Client: How does a nanobody grip a site made largely of loop, where tyrosine rings and a leucine need covering while the polar backbone beside them needs hydrogen-bond partners? My target is a plasmid stabilization system protein from Lactobacillaceae.

Target sequence: MYEIRYSASFQRSLEKIISDWQLKLNLSTETIKRFVSSIYQSMEDLKRYPYLATDVAAIYGFNQPTYRVVIGSSYAFFYRVNEDKNRIEIGSLFNTNQMKVSF

Starting nanobody: QVQLQESGGGLVQAGGSLRLSCTTSGFTISGYVLSWFRQAPGEEREFVGRINSPDGSTRYADSVKGRFTISRDNAKNTFYLQMNSLKTEDTAVYYCAASDDSGSRAYWGQGTQVTVSS

Predicted structure:
């Protein structure tokens, strides 16, 4: 099984999304907890089968294989597989309606 | 209703070849990541290879590179695993899988037995 490594971009994007939800949408703590839980559950599922997700490098203009996992109906995160280190590297979390997204 | 069904498994001598087919219904395969996995007795199901829907690129496990080839026929809603230079360690139940753009779950076939004898 692969180890998970979270990037700074993942941490920043998650914090921003949670902050926007609390301040602008007044979403309940329970709703936010369910969202965060689904992200981490998806990451646990990746440890077993990291190559089921779509390689979206061509779509987003990345120069290396980059995978995308959709969370709920509107969010996704990127990840990459570092086979040499047996590690899954988690990139940014983003709204799927965004036109420009970096790793 | 989504269904995947493997066929083409059987007994083959080491050094031989086999072609597995995965016939699908209930979805259009061109929009999916199409994968093959295998499971030997007492082992976890392991990745064999995949074909990526956006660009048709392929990726294989190191243990099968150069020997196995994945292809698809979108008109027949079918994808394939061509297995060449088979070894006894390739003996397993082979499963096909399809993953949509949601990224979190796959649909699996029932499996087909491949047995490679020495």

Consultant: The structures and outcomes here are all model predictions, and experiments might show something different. Numbering is sequential along each chain, with no antibody scheme.

At the start, the binder's framework residues Phe37, Arg45, Phe47 and Trp108 cover target Tyr49, Tyr51 and Leu52, while its CDR loops supply hydrogen bonds and further packing. Each candidate is compared with its parent, the best design so far.

Client: What happens with N52S, S99A and S102R?

Consultant: The modelled interaction gets much weaker. In the parent, binder Asn52, Ser99 and Ser102 hydrogen-bond to the backbone of target Asp55, Leu52 and Val70, respectively. Shortening the asparagine or removing the Ser99 hydroxyl could break a bond, but the candidate has no reliable pose to confirm it.

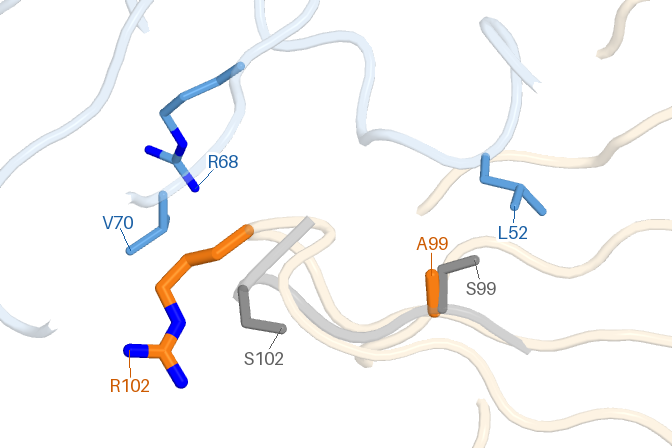
S102R and S99A on the parent's pose near target Leu52, Arg68 and Val70, with old side chains gray, new ones orange and target residues blue. The close-ups each come from a single predicted structure, whose polar contacts are dashed; some don't hold up in repeat predictions, and the text doesn't count them.

Client: And N52S with P54G?

Consultant: Predicted affinity is far lower, and the placement is uncertain. The parent's Pro54, in CDR2, rests against target Thr54 and Ile59. Glycine would remove that packing and may loosen the loop, though its effect cannot be separated from losing Asn52.

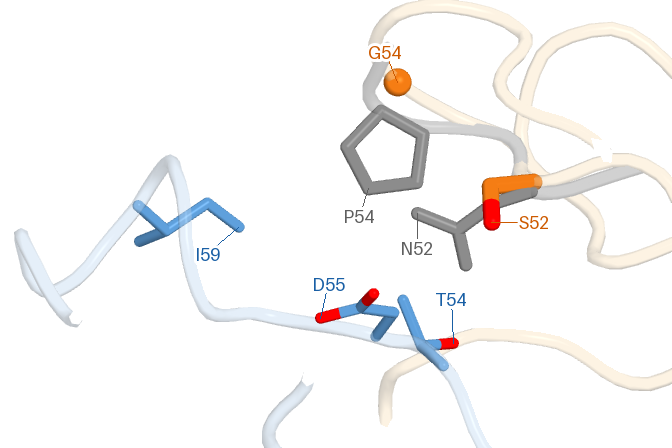
N52S and P54G on the parent's pose, beside target Thr54, Asp55 and Ile59.

Client: How about V33T, S99V and S102R?

Consultant: The calculation disfavors this combination. Binder Val33, in CDR1, lies against target Thr54, and threonine is similar in shape, whereas valine at 99 cannot supply a side-chain hydrogen bond. Without a dependable pose, the cause stays open.

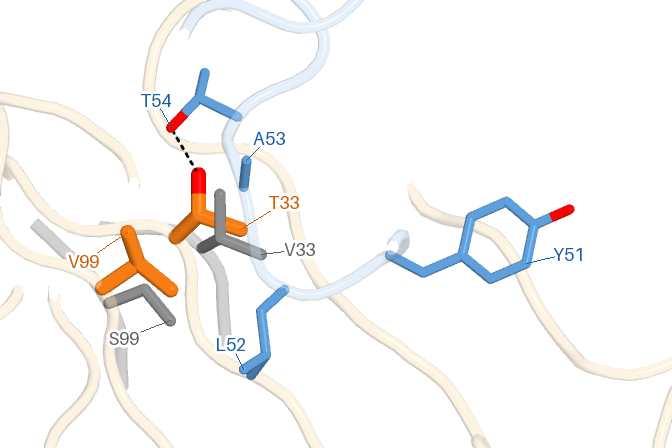
V33T and S99V beside target Tyr51, Leu52, Ala53 and Thr54.

Client: What do R50T and G103T do?

Consultant: The modelled interaction gets stronger, and this becomes the parent. Binder Thr50 only grazes target Tyr51, giving up arginine's bonds to the Tyr51 and Ala53 backbone. Thr103 makes little contact itself, but its CDR3 neighbors shift: Ser104 replaces Ser102 in bonding to the target's Val70 backbone, and Asp101 settles against target Thr54. Binder Trp108 also takes over from Ala106 against target Leu52. Replacing glycine may reshape the loop, though neither change is tested alone here.

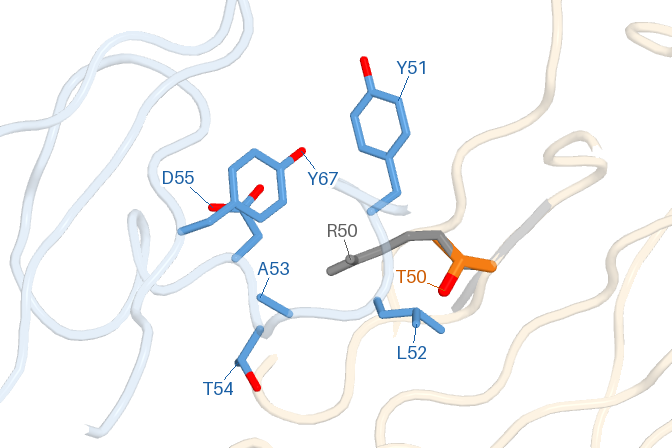
R50T near target Tyr51, Ala53 and Tyr67.

Client: What about N52V and S104G on that parent?

Consultant: This is expected to be a much weaker binder, with no trustworthy pose. The changes remove polar side chains that reach the target backbone at Asp55 and Val70, so CDR2 and CDR3 may both lose an anchor.

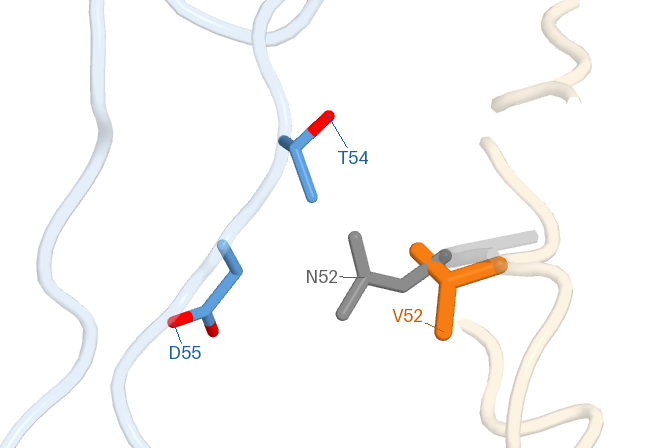
N52V on the parent's pose, beside target Thr54 and Asp55.

Client: And T50R, S99V and S102R together?

Consultant: They are strongly disfavored by the calculation, and the binder's position is unresolved. The parent's Thr50 and Ser102 touch the target only lightly, while Ser99 bonds to the backbone of target Leu52. Losing that hydroxyl or fitting a bulky arginine into CDR3 could be costly.

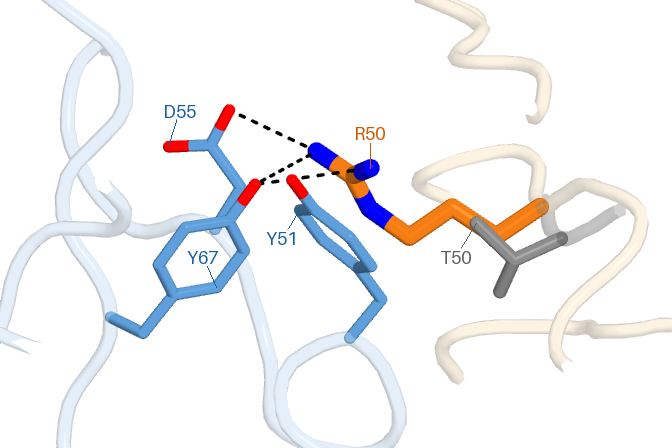
T50R near target Tyr51, Asp55 and Tyr67.

Client: What does R59A do alone?

Consultant: Predicted affinity drops sharply. Binder Arg59, in CDR2, lies along target Tyr51 and hydrogen-bonds to Tyr67. No convincing pose emerges with alanine, which suggests that arginine's reach and polar tip matter beside these rings.

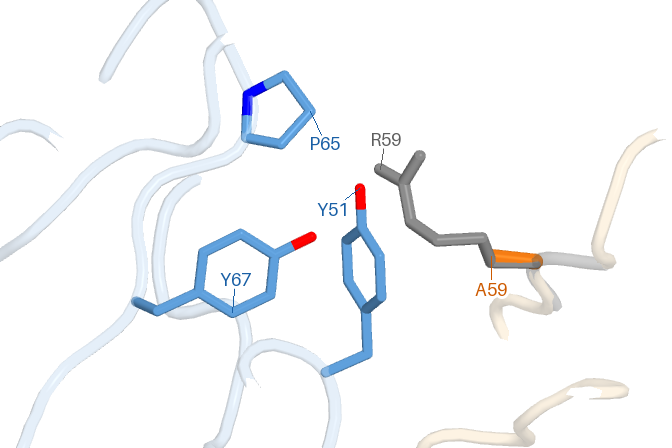
R59A on the parent's pose, near target Tyr51, Pro65 and Tyr67.

Client: How do N52T, S53D and A97Y fare?

Consultant: The modelled interaction weakens greatly, leaving no clear placement. Binder Asn52 again gives up its amide, while Ser53 and Ala97, which merely brush target Thr54 and Leu52, gain charge and bulk. Repulsion from target Asp55 and crowding are both possible.

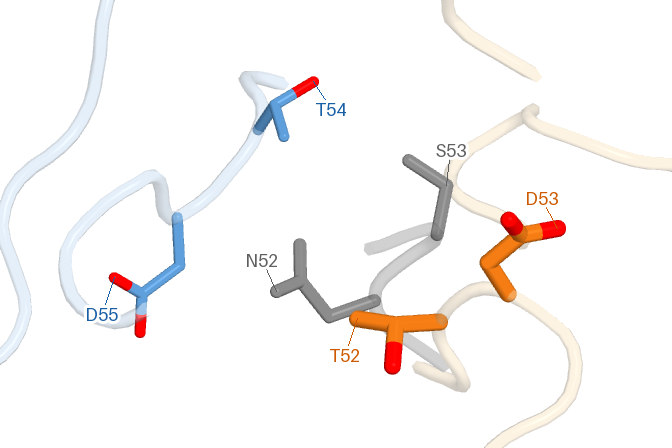
N52T and S53D on the parent's pose, beside target Thr54 and Asp55.

Client: And D55I, R59T and S104V?

Consultant: A far weaker binder is expected, and its pose is unreliable. The binder's own Asp55 only skims target Ala58, but Arg59 and Ser104 both make hydrogen bonds in the parent. Given R59A, losing the arginine might be enough to explain this.

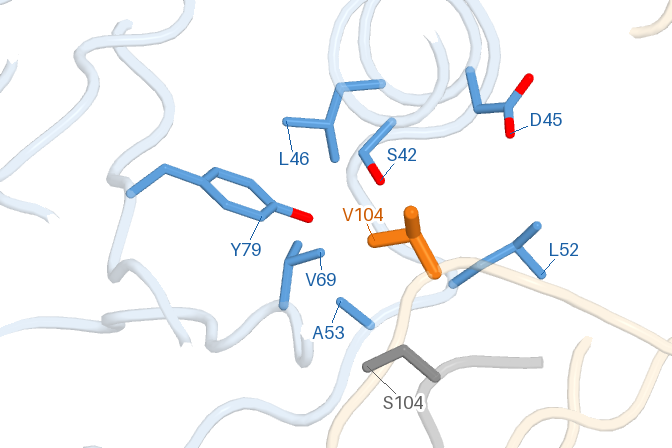
S104V on the parent's pose, with target residues including Leu52, Ala53 and Val69.

Client: What about V33T by itself?

Consultant: Predicted affinity is higher, and the change is carried forward. Binder Thr33 keeps valine's packing against target Thr54 and adds a hydrogen bond to it, so a similar shape with a hydroxyl seems to suit this polar neighbor. Elsewhere, binder Ala106 regains target Leu52, and Arg59 loses its bond to target Tyr67. The earlier combination containing V33T shows how a group can hide a useful change.

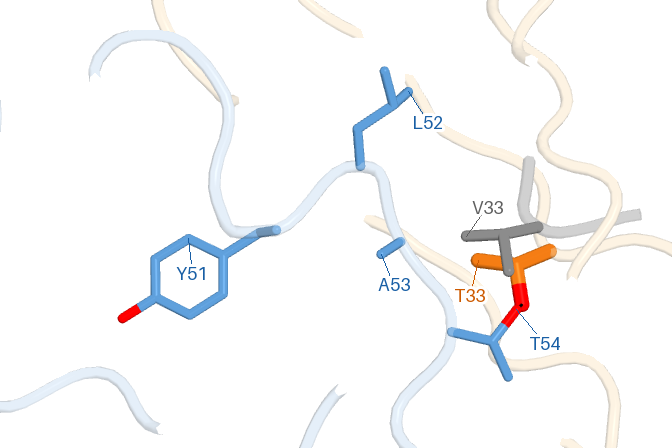
V33T beside target Tyr51, Leu52, Ala53 and Thr54.

Client: And T50R alone, on this parent?

Consultant: Predicted affinity is about the same, so the parent keeps Thr50. Arginine recovers its bonds to the backbone of target Tyr51 and Ala53 and leans on Tyr51, but binder Thr33 loses its packing against target Thr54. The gains and losses may cancel.

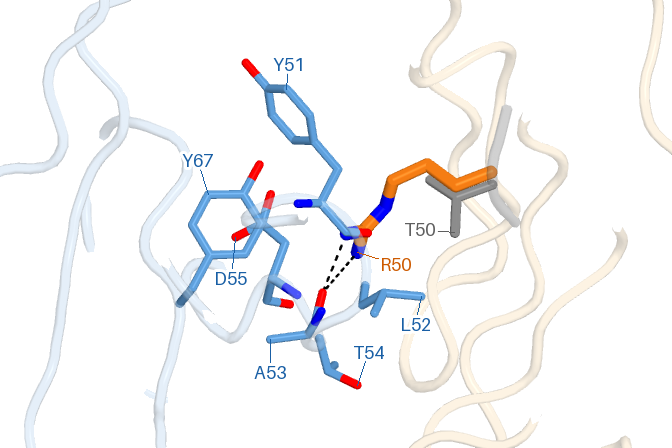
T50R near target Tyr51, Ala53 and Thr54.

Client: What happens with D55S?

Consultant: The calculation disfavors it. Binder Asp55 has only a glancing contact with target Ala58, and serine makes no lasting one. So small a difference does not explain the result.

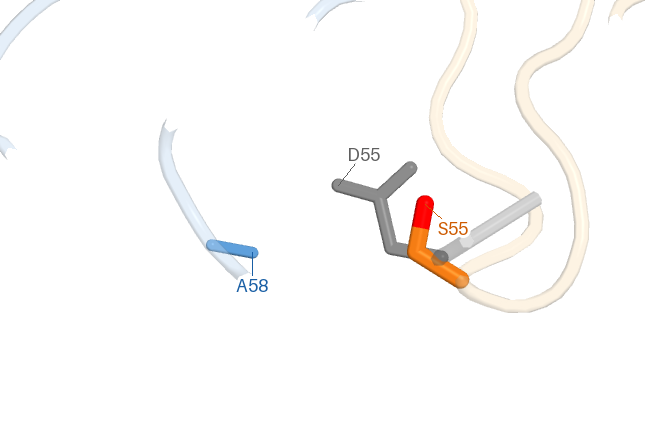
D55S near target Ala58.

Client: What if D55S comes with S102N and S104N?

Consultant: The modelled interaction gets much weaker. Binder Ser55 again lacks a steady partner, yet Asn102 still brushes target Arg68 and Val70, and Asn104 keeps both the packing and the backbone bond at Val70. These contacts leave the size of the loss unexplained.

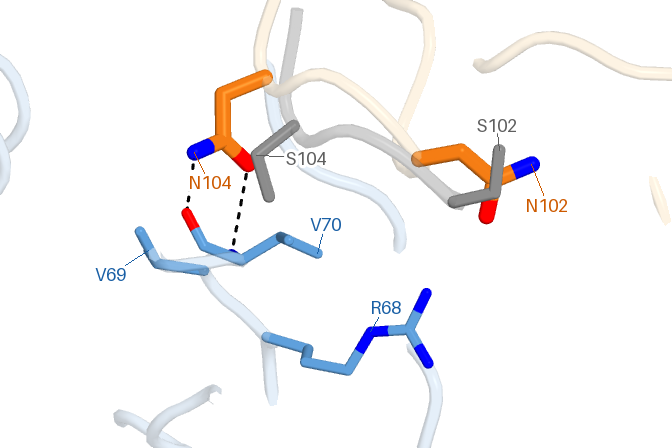
S104N and S102N beside target Arg68, Val69 and Val70.

Client: And S104M alone?

Consultant: Predicted affinity falls steeply, with no settled pose. Binder Ser104 sits against target Val70 and bonds to its backbone. Methionine is longer and has no hydroxyl, so this spot probably needs a side chain both very small and polar.

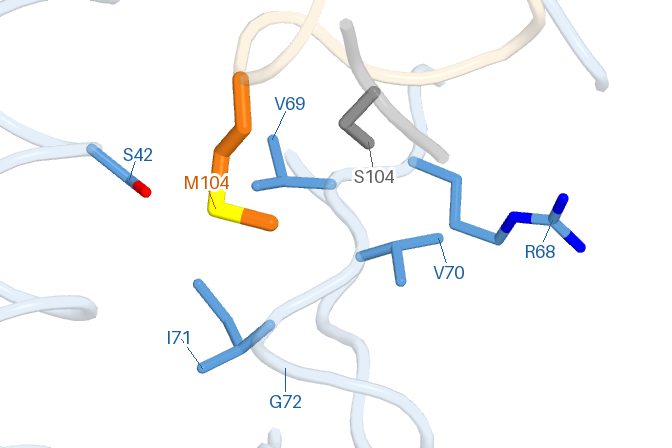
S104M on the parent's pose, near target Val69, Val70 and Ile71.

Client: How about T50R, P54I and S102V?

Consultant: This is expected to be a stronger binder, and it becomes the parent. Binder Ile54 keeps proline's contacts with target Thr54 and Ile59 and also reaches Val56. Arg50 bonds to the backbone of target Tyr51 and Ala53 again, while Val102 just grazes target Val70. Binder Asp101 gains a hydrogen bond to target Thr54, and Ser104 now meets target Val69. Fuller hydrophobic coverage by isoleucine is a plausible reason, but the credit belongs to the group.

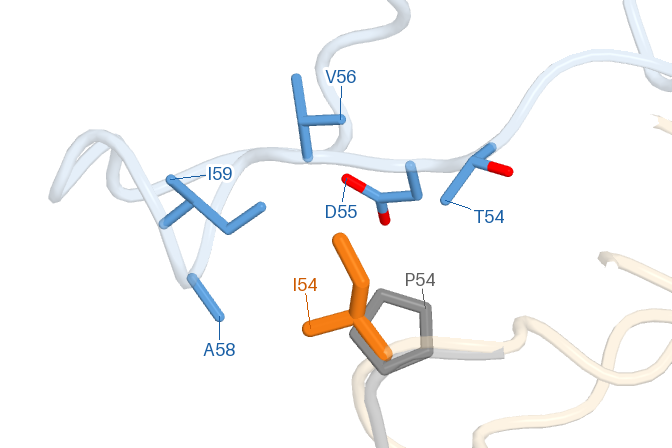
P54I beside target Thr54, Val56 and Ile59.

Client: What do R59S and A97S do?

Consultant: The calculation strongly disfavors them and gives no dependable placement. In this parent, binder Arg59 lies against target Tyr51, hydrogen-bonds to it and forms a salt bridge with Glu83, whereas Ala97 hardly meets target Leu52. Losing arginine is the likelier cause, in line with R59A.

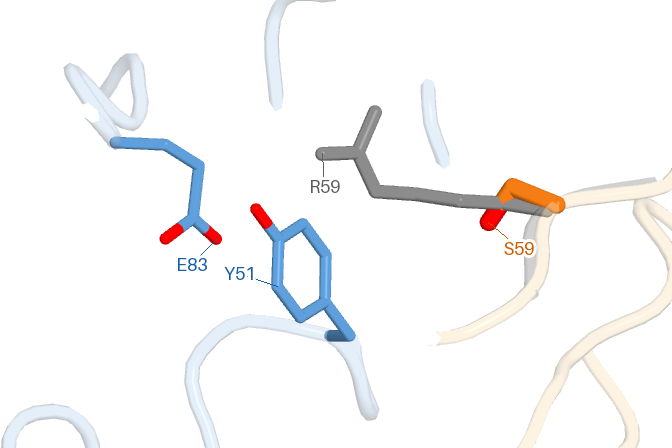
R59S on the parent's pose, near target Tyr51 and Glu83.

Client: And S99A with T103S?

Consultant: Predicted affinity is lower. Binder Ser99 lightly touches target Leu52, Ala53 and Thr54, and alanine retains only Leu52. Binder position 103 loses its faint contact with target Val70, and Ser104 no longer rests on target Val69. These residues may help by holding CDR3 in shape.

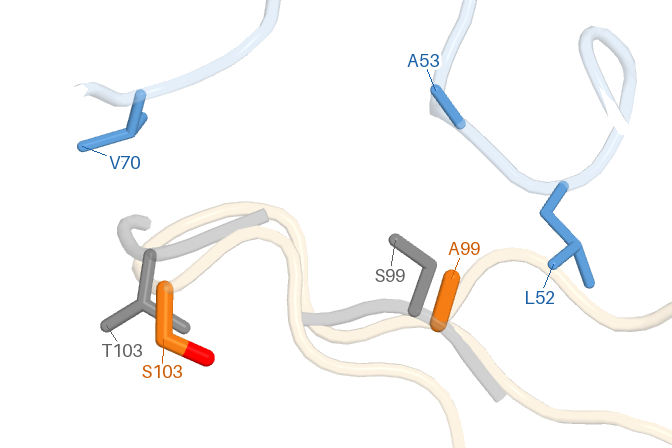
S99A and T103S near target Leu52, Ala53 and Val70.

Client: Which design ranks highest overall?

Consultant: The candidate made with T50R, P54I and S102V, whose predicted affinity is far higher than the starting design's and whose interface is modelled with confidence. With Arg50 restored, it differs from the start by V33T, P54I, S102V and G103T.

Its sequence: QVQLQESGGGLVQAGGSLRLSCTTSGFTISGYTLSWFRQAPGEEREFVGRINSIDGSTRYADSVKGRFTISRDNAKNTFYLQMNSLKTEDTAVYYCAASDDVTSRAYWGQGTQVTVSS

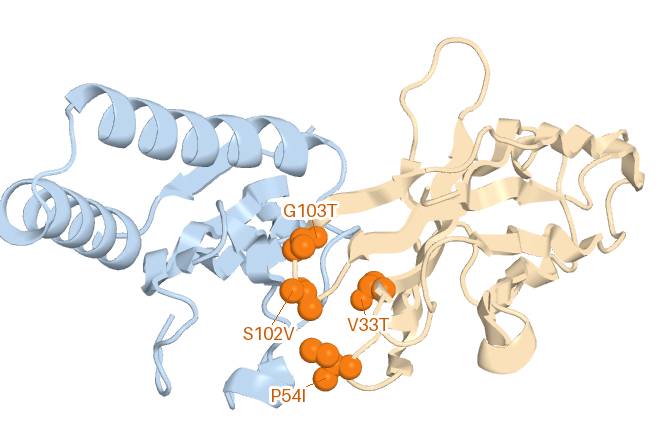
The whole final complex, with the target pale blue, the binder pale orange and side chains that differ from the start as orange spheres.

Client: So what does this target want from a binder?

Consultant: The predictions favor packing over its exposed side chains together with hydrogen bonds to its backbone. Binder Phe37, Arg45, Phe47 and Trp108 cover target Tyr49, Tyr51 and Leu52, although no candidate varies them.

Single changes give the clearest preferences in the binder: threonine at 33 to pair with target Thr54, a long, positive arginine at 59 beside target Tyr51 and Glu83, and a small, polar serine at 104 against target Val70. Aspartate is also favored over serine at binder position 55, for unclear reasons.

Grouped changes support, less firmly, the binder's Asn52 amide for the target's Asp55 backbone, a branched hydrophobic residue at 54 for target Val56 and Ile59, and Ser99 and Thr103 in CDR3. Position 50 accepts arginine or threonine.

The predictions argue against shortening Arg59 or enlarging Ser104, and every combination that replaces Asn52 or Ser99, or puts arginine at 102, is disfavored.